The target is a RelE/StbE replicon stabilization toxin from a Candidatus Saccharibacteria bacterium.

Target sequence: MKAKLVFTKKAQKELGRLDAQTRKRIAIKLQYYLEQEKPLEHARPLVHSSLGSFRFRVGHYRIAFDKEGSKYVVVSVIHRKNAYKK

Starting nanobody, numbered sequentially along the chain: QVQLVESGGGSAQPGGSLRLSCAVSGSDFLIYYVGWFRQAPGKQRELVARITYAAGRTNYADSVKGRFTISRDNGWNTVYLQSNSLKPEDSAVYYCNVKIQNLFTGSEYDYWGQGTQVTVSS

Folding the sequences together gives this model.
């Protein structure tokens, strides 16, 4: 396994508040990104953000993460309506 | 909880076909891949075919390329191994293997089926 997805405690709580179908949709799309040859080409860089260095988009959700070697550390899972609150 | 249900093994004549199925169910996990391994008596377990779950990228052992096809059903989490042009050398116990990561803990697990016998006679 070349890439690994890891969730912070904060991200785990946020993910746990979603219904099962939404969690499944997010998981499948994140896995799809990680299976690409260059996963970061599917992410938006975040500049000057405490929410992480990169963002994936899955439907109405924004998935902020940091990359630590082969690990993709998800730091937040939030609805797009709340993504402008920093 | 991940659950595996295997089916489709049995006997075939040389040149025949079998279709193996592996149904993967459960929630709150990320499936990295599903694969088929096989083990003949006195030999090491070997990879036969693997498919990445989301993107559907495939990988095959050289000994089965062109004869075996791994595929999956979207939405049902079932992986198939269509095994054509069977040879006596394909006789083995075939195992479904799933690599997952728990969404909440980040822990990785390999799940294995109990195995199903494929026997190509004569």
């Amino acid at each position: 396994m070349k890439a690994k997805l890891v969730f912070t405690k904060k991200a785990q709580k946020e993910l746990g508040r979603l219904d099962a179908q939404t969690r499944k949709r997010i998981a499948i799309k994140l896995q799809y990104y990680l299976e690409q040859e260059k996963p970061l080409e599917h992410a938006r860089p975040l500049v000057h953000s405490s929410l992480g260095s990169f963002r994936f988009r899955v439907g109405h959700y924004r998935i902020a993460f940091d990359k630590e070697g082969s690990k993709y550390v998800v730091v937040s899972v939030i609805h797009r309506k709340n993504a402008y609150k920093k | 909880q991940v659950q595996l249900v295997e089916s489709g093994g049995g006997s075939a004549q040389p040149g025949g076909s079998l279709r193996l199925s592996c149904a993967v169910s459960g929630s709150d996990f990320l499936i990295y891949y599903v694969g088929w391994f096989r083990q003949a008596p006195g030999k090491q377990r070997e990879l036969v075919a693997r498919i990445t779950y989301a993107a559907g990228r495939t990988n095959y052992a050289d000994s089965v390329k062109g004869r075996f096809t791994i595929s999956r059903d979207n939405g049902w989490n079932t992986v198939y191994l269509q095994s054509n042009s069977l040879k006596p050398e394909d006789s083995a116990v075939y195992y479904c293997n799933v690599k997952i990561q728990n969404l909440f803990t980040g822990s990785e697990y390999d799940y294995w089926g109990q195995g199903t016998q494929v026997t190509v006679s004569s």

All structures here are computed models, so every effect on binding is a prediction rather than a measurement.

What does R57→T do in the binder's CDR2?

Prediction: The design scores about level with the start, which remains the current lead. Arginine only grazes target E35 and Q36, and threonine makes no lasting contact. Binder A55 also slips off target Y32, at no apparent cost.

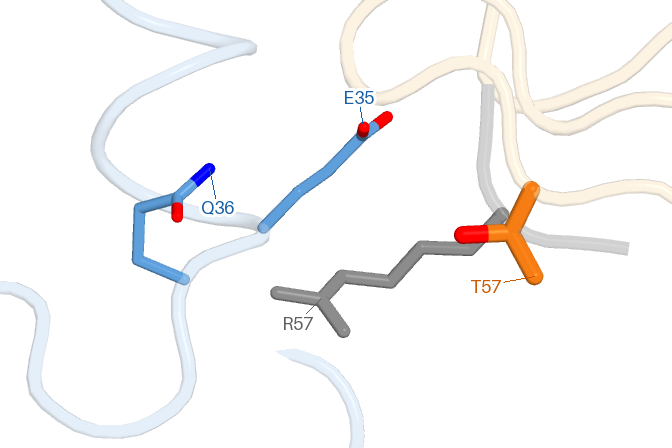
R57→T near target E35 and Q36, with the old side chain in gray, the new one in orange and target residues in blue. The close-ups each come from a single predicted structure, whose polar contacts are dashed; only those that persist from model to model count as bonds in the text.

How does the neighboring swap G56→H fare?

Prediction: Binding is expected to stay much the same, and the swap is not kept. Neither residue holds a contact with the target. Elsewhere, binder A54 and A55 lose some contacts while Y53 picks up target E35 and G106 picks up target K4, perhaps an even trade.

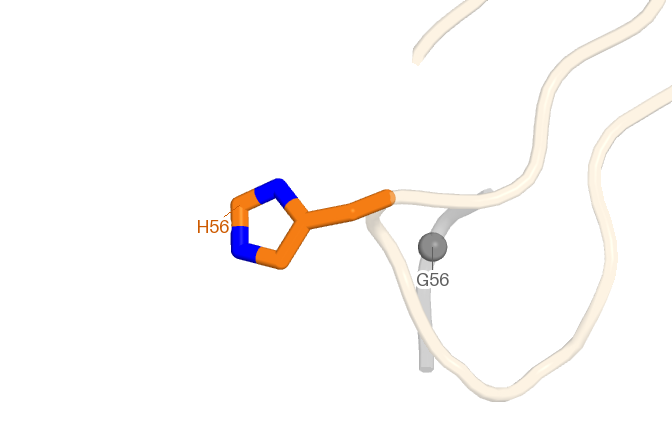
G56→H, with the old binder laid onto the new pose and no target residue close enough to draw.

What happens with Y53→F/T105→S/G106→N?

Prediction: This is expected to be a far stronger binder, and it becomes the current lead. Binder positions 53 and 105 remain marginal. In CDR3, however, G106 had no stable contact, whereas asparagine rests against target V6 and hydrogen bonds to the backbone of F7. An amide suits the exposed backbone of a strand, making N106 the likeliest contributor, though the swaps are not tested separately.

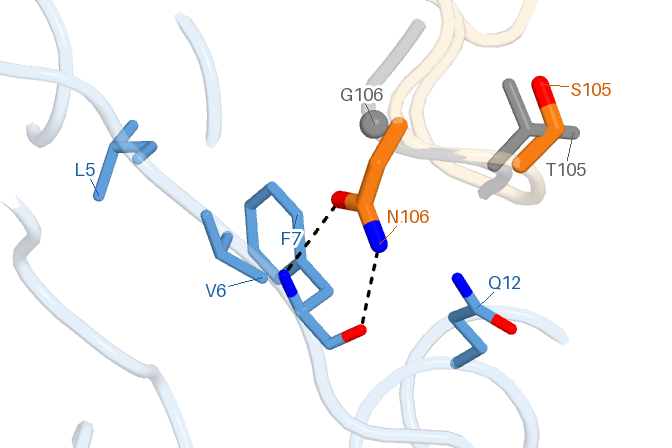
G106→N and T105→S beside target L5, V6, F7 and Q12.

How does CDR3 respond to L103→A/N106→Y/E108→Y?

Prediction: The variant scores far below the current lead, and no reliable bound arrangement emerges. In the lead, L103 nestles against target F7 and A27, N106 bonds to the F7 backbone, and E108 forms a salt bridge with K4. Losing the leucine's bulk, the amide or the charge could each matter.

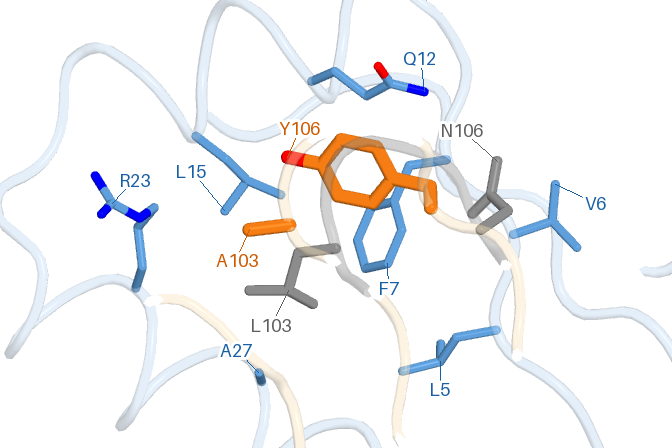
N106→Y and L103→A among target V6, F7, L15, R23 and A27.

What about methionine in CDR2, G56→M?

Prediction: The result is essentially a tie, so glycine stays. Both residues merely skim target E35. Like histidine before it, methionine seems to find little to hold here.

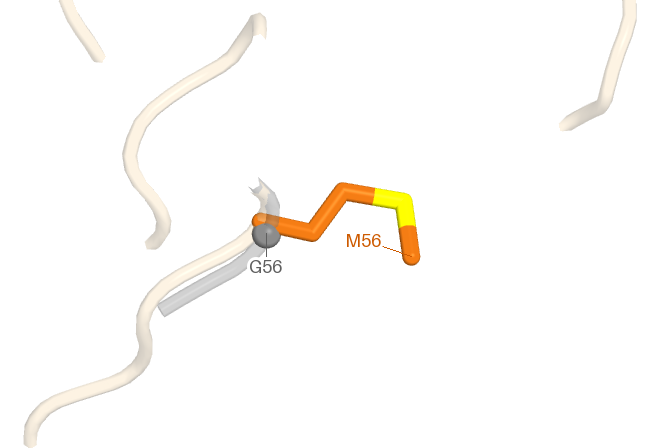
G56→M, with no target residue close enough to draw.

Where does D28→K/A54→L/F104→I take the design?

Prediction: It is predicted to bind far more weakly, with no dependable model of the complex. Binder D28 had paired with target R23, which lysine would probably repel. A54 had fitted against target Q31 and Y32, where leucine may be crowded. F104 had spread across target Q12, L15, G16 and R23, a surface isoleucine may cover poorly. Any of these could be responsible.

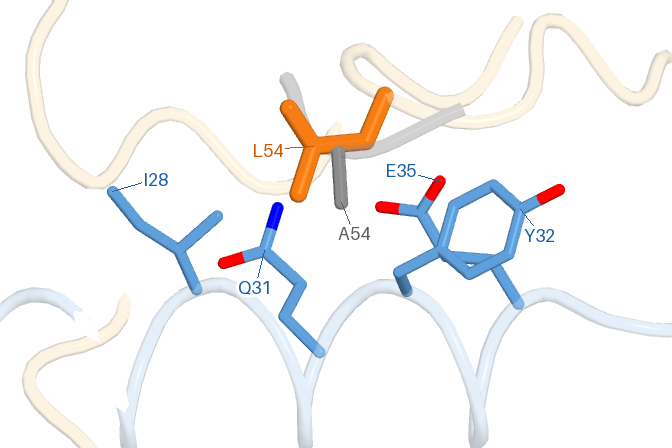
A54→L near target I28, Q31, Y32 and E35.

What does L103→K do on its own?

Prediction: The design falls far below the current lead, again without a convincing docked position. Leucine sits against the nonpolar target residues F7 and A27. Lysine would probably have to bury a positive charge there, close to the target's positive R23.

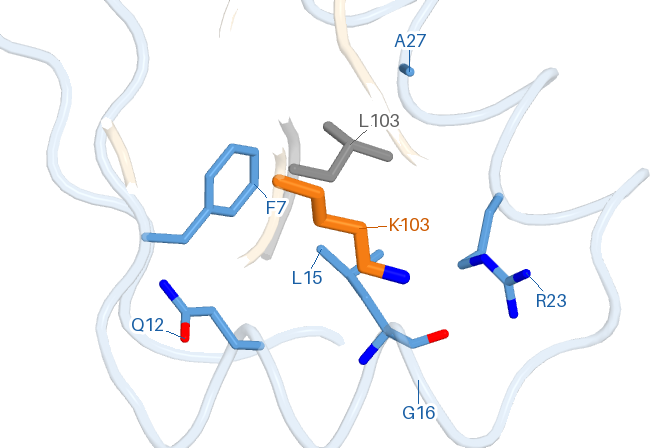
L103→K among target F7, L15, R23 and A27.

What comes of shortening a CDR3 side chain with I100→A?

Prediction: This version is predicted to bind more tightly and takes over as the current lead. Neither residue has a steady hold on the target, yet binder L30 now meets target Q31 and binder A55 regains target Y32. The effect looks indirect: a smaller side chain may let the loops settle more closely.

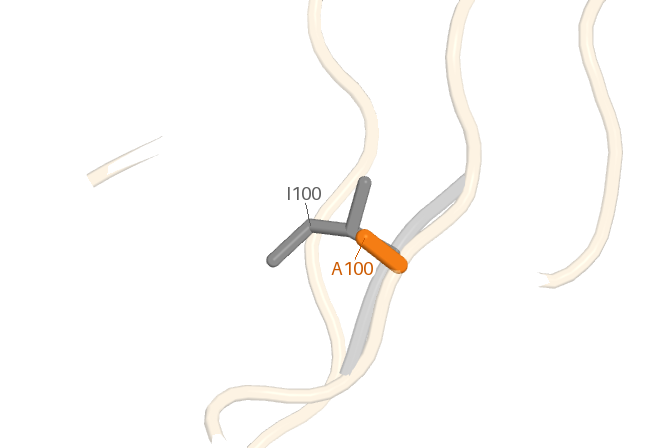
I100→A, with no target residue close enough to draw.

How does I31→P/A55→S/R57→N compare?

Prediction: It is expected to be a weaker binder. Serine 55 adds a hydrogen bond to target E35 but gives up alanine's packing against target Y32. Position 31 stays peripheral, N57 loses arginine's faint touch on E35, and binder L103 leaves target R23. The added hydrogen bond evidently does not rescue the combination.

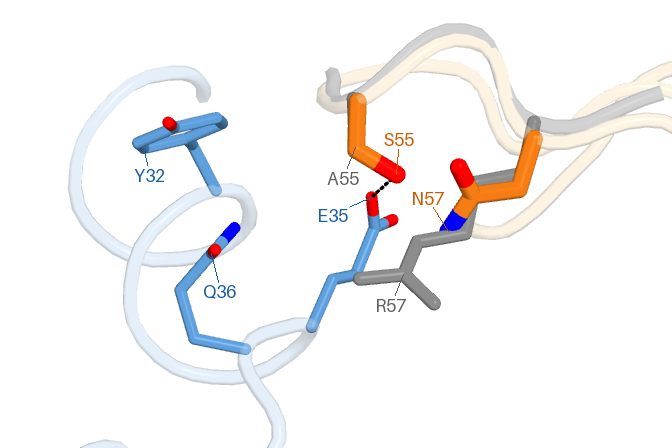
A55→S and R57→N beside target Y32, E35 and Q36.

What if the charge is kept, with R57→K?

Prediction: The two designs score about equally, and arginine is retained. Lysine hydrogen bonds to the backbone of target E35, which arginine only brushed, while binder L30 loses target L5. Once more, this position seems to have little leverage.

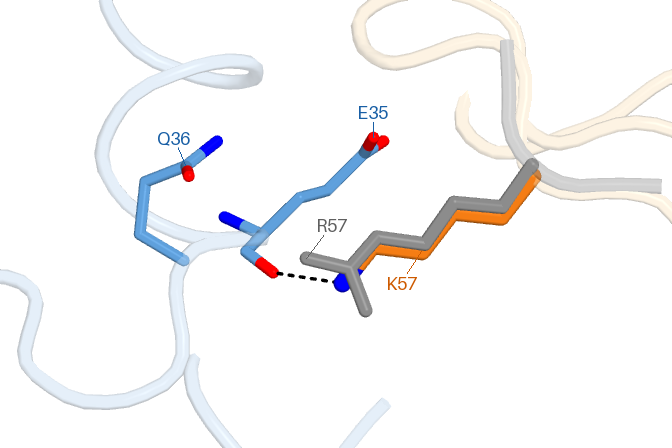
R57→K near target E35 and Q36.

What is the effect of F29→S/L103→F/E108→Y?

Prediction: The trio scores below the current lead. Phenylalanine 103 keeps target F7 and A27, adds L15 and a backbone hydrogen bond to Q12, and loses R23. Binder positions 29 and 108 touch only lightly before and after. The contacts do not clearly explain the drop, though removing F29 might alter the shape of CDR1.

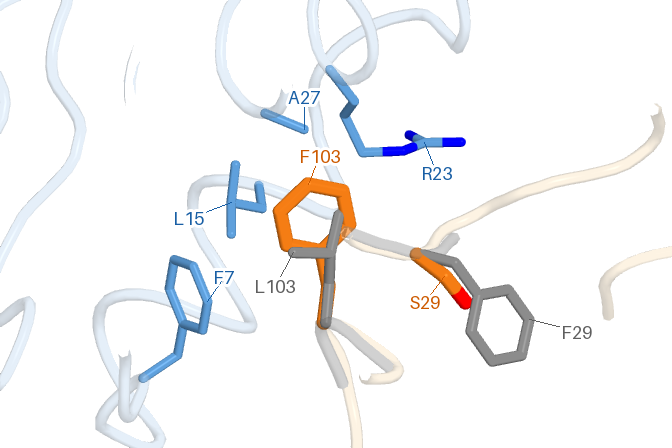
L103→F and F29→S with target F7, L15, R23 and A27.

And the binder swaps Y32→F/F53→Q/A55→F?

Prediction: Far weaker binding is expected. Positions 32 and 53 remain on the fringe. Alanine 55 had packed against target Y32 and E35 and made a backbone hydrogen bond to E35, whereas phenylalanine lies on E35 and Q36 without that bond. Binder T52 also loses its bond to E35, and A54 leaves target Y32. The large ring may disturb CDR2's close fit against the helix.

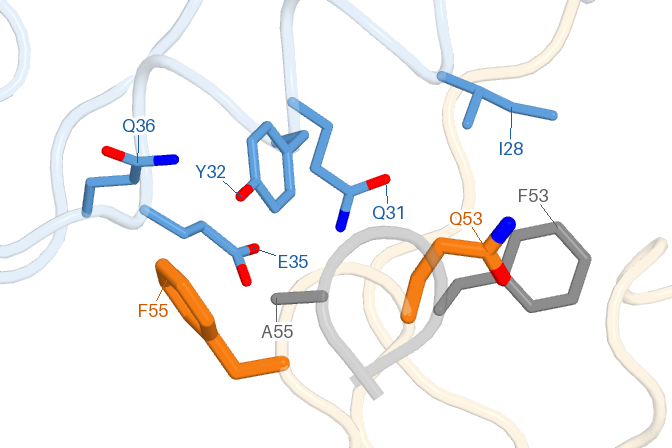
A55→F and F53→Q near target I28, Q31, Y32, E35 and Q36.

What does Y32→L do in the binder's CDR1?

Prediction: It scores above the current lead and replaces it. Tyrosine only skimmed target K4, Q31 and E35, but leucine packs against Q31. Binder L30 trades target L5 for I28, and N106 adds packing on target F7. The more compact side chain plausibly seats CDR1 better along the helix.

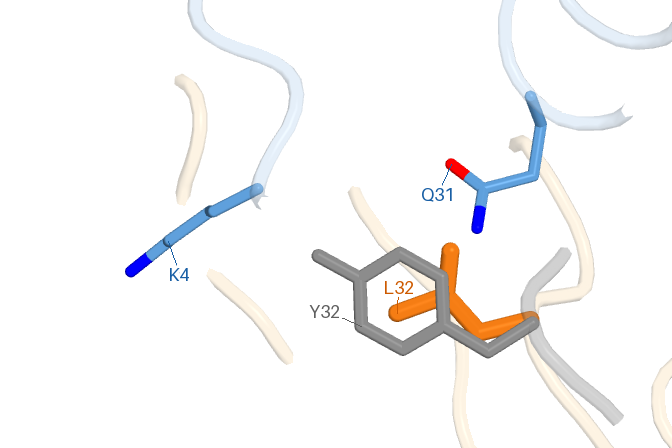
Binder Y32→L beside target K4 and Q31.

How does the nearby swap L30→T turn out?

Prediction: The nanobody is predicted to bind more weakly. Leucine lies across target A27, I28 and Q31, while threonine scarcely reaches A27 and Q31. It is probably too short and polar for this largely nonpolar patch.

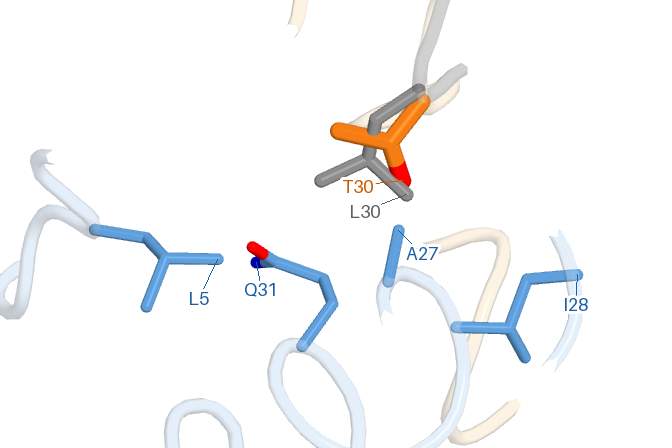
L30→T near target L5, A27, I28 and Q31.

What follows from Y33→N/R57→H/N106→F?

Prediction: This design lands far below the current lead. Position 33 has no lasting contact either way, and H57 replaces arginine's bond to the target E35 backbone, present in this lead, with packing. F106 rests on target F7, L15 and R23 but lacks asparagine's bond to the F7 backbone. Binder Q101 also loses its bond to the target L5 backbone, and L103 leaves F7, suggesting that CDR3 has slipped from the strand.

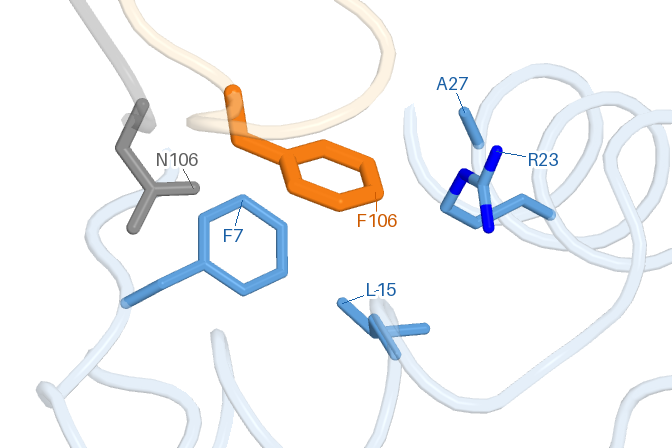
N106→F with target F7, L15, R23 and A27, the old binder laid onto the new pose.

What about R57→S/L103→F/F104→L?

Prediction: It is expected to be a far weaker binder, and it shifts on the target. F103 keeps leucine's partners and adds target L15. L104 retains target L15 and R23 but loses G16 and both the packing and the backbone bond at Q12. S57 and binder T52 no longer bond to target E35. The ring at 103 apparently cannot stand in for the one at 104, although S57 complicates that reading.

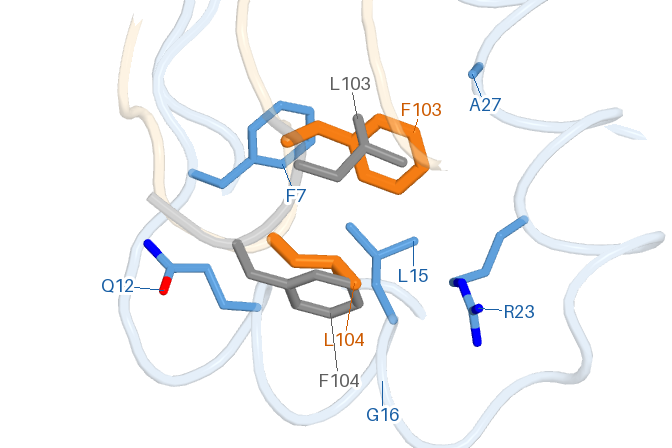
L103→F and F104→L among target F7, Q12, L15, G16, R23 and A27.

How do the branched side chains of L32→V/Y33→V/L103→I fit?

Prediction: Together they score below the current lead. V32 only grazes target Q31, where leucine packed, and I103 keeps target F7 and A27 but loses R23. Position 33 still has no steady contact. Branching closer to the backbone may cost useful reach at 32 and 103.

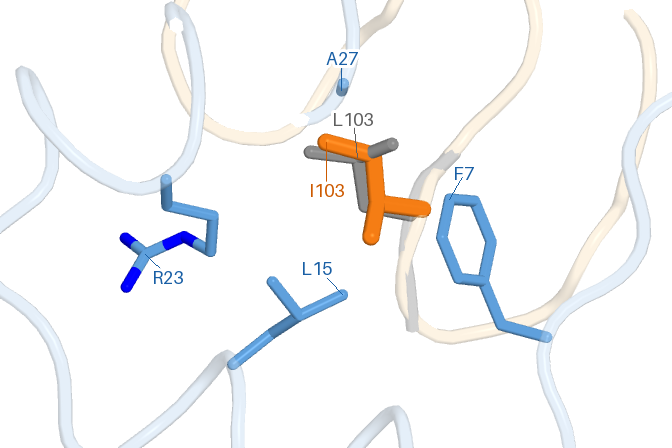
L103→I beside target F7, L15, R23 and A27.

What does an added hydroxyl do in F104→Y?

Prediction: The variant is predicted to bind more weakly. Tyrosine keeps the contacts with target Q12 and G16 and hydrogen bonds to R23, but loses phenylalanine's packing on L15 and R23. The new bond seems a poor exchange for that nonpolar fit.

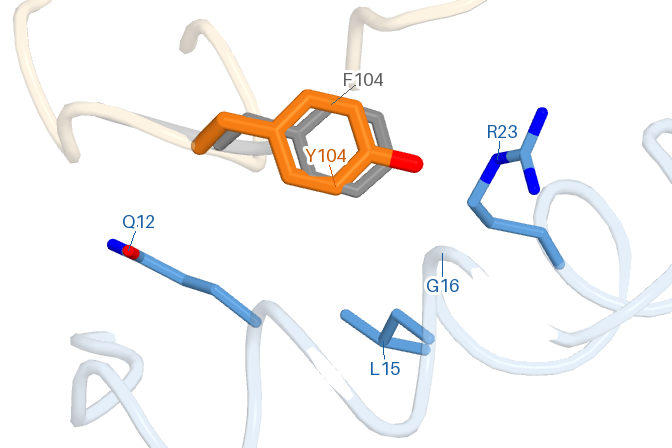
F104→Y among target Q12, L15, G16 and R23.

The best design overall comes from the Y32→L step and carries Y32→L/Y53→F/I100→A/T105→S/G106→N. It is predicted to bind far more tightly than the start, with a confidently modeled interface.

Final sequence: QVQLVESGGGSAQPGGSLRLSCAVSGSDFLILYVGWFRQAPGKQRELVARITFAAGRTNYADSVKGRFTISRDNGWNTVYLQSNSLKPEDSAVYYCNVKAQNLFSNSEYDYWGQGTQVTVSS

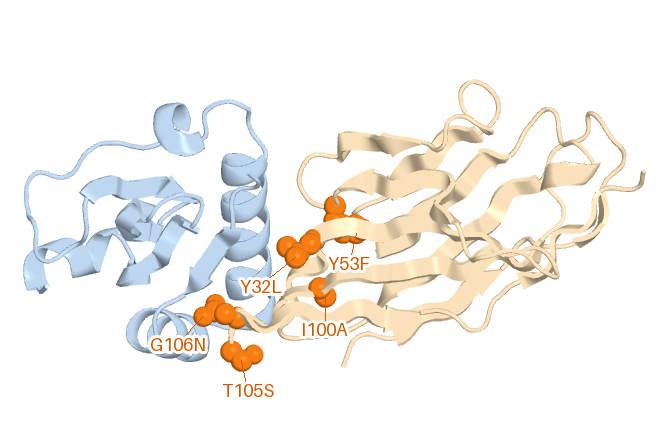
The final complex, with the target in pale blue, the binder in pale orange and side chains that differ from the start as orange spheres.

For this target, the predictions favor a nonpolar CDR3 core: binder L103 against target F7, R23 and A27, and F104 across target Q12, L15, G16 and R23. Beside it, the amides of binder Q101 and N106 bond to the target backbone at L5 and F7, and a small residue at 100 seems to help indirectly.

Along the target's helix from R23 to E35, the models favor binder leucines at 30 and 32, with acidic D28 facing target R23. Small binder residues A54 and A55 fit against target Y32, and T52 bonds to target E35. The support for 28, 52, 54, 55, 101 and 106 rests on contacts and combined swaps, so it is less certain. Binder positions 56 and 57 tolerate the single swaps tried.

The clearest things to avoid are lysine at 103, a short polar residue at 30 and tyrosine at 104. Bulky residues at 54, 55 or 106 also look risky, as does giving up nonpolar packing for an extra hydrogen bond.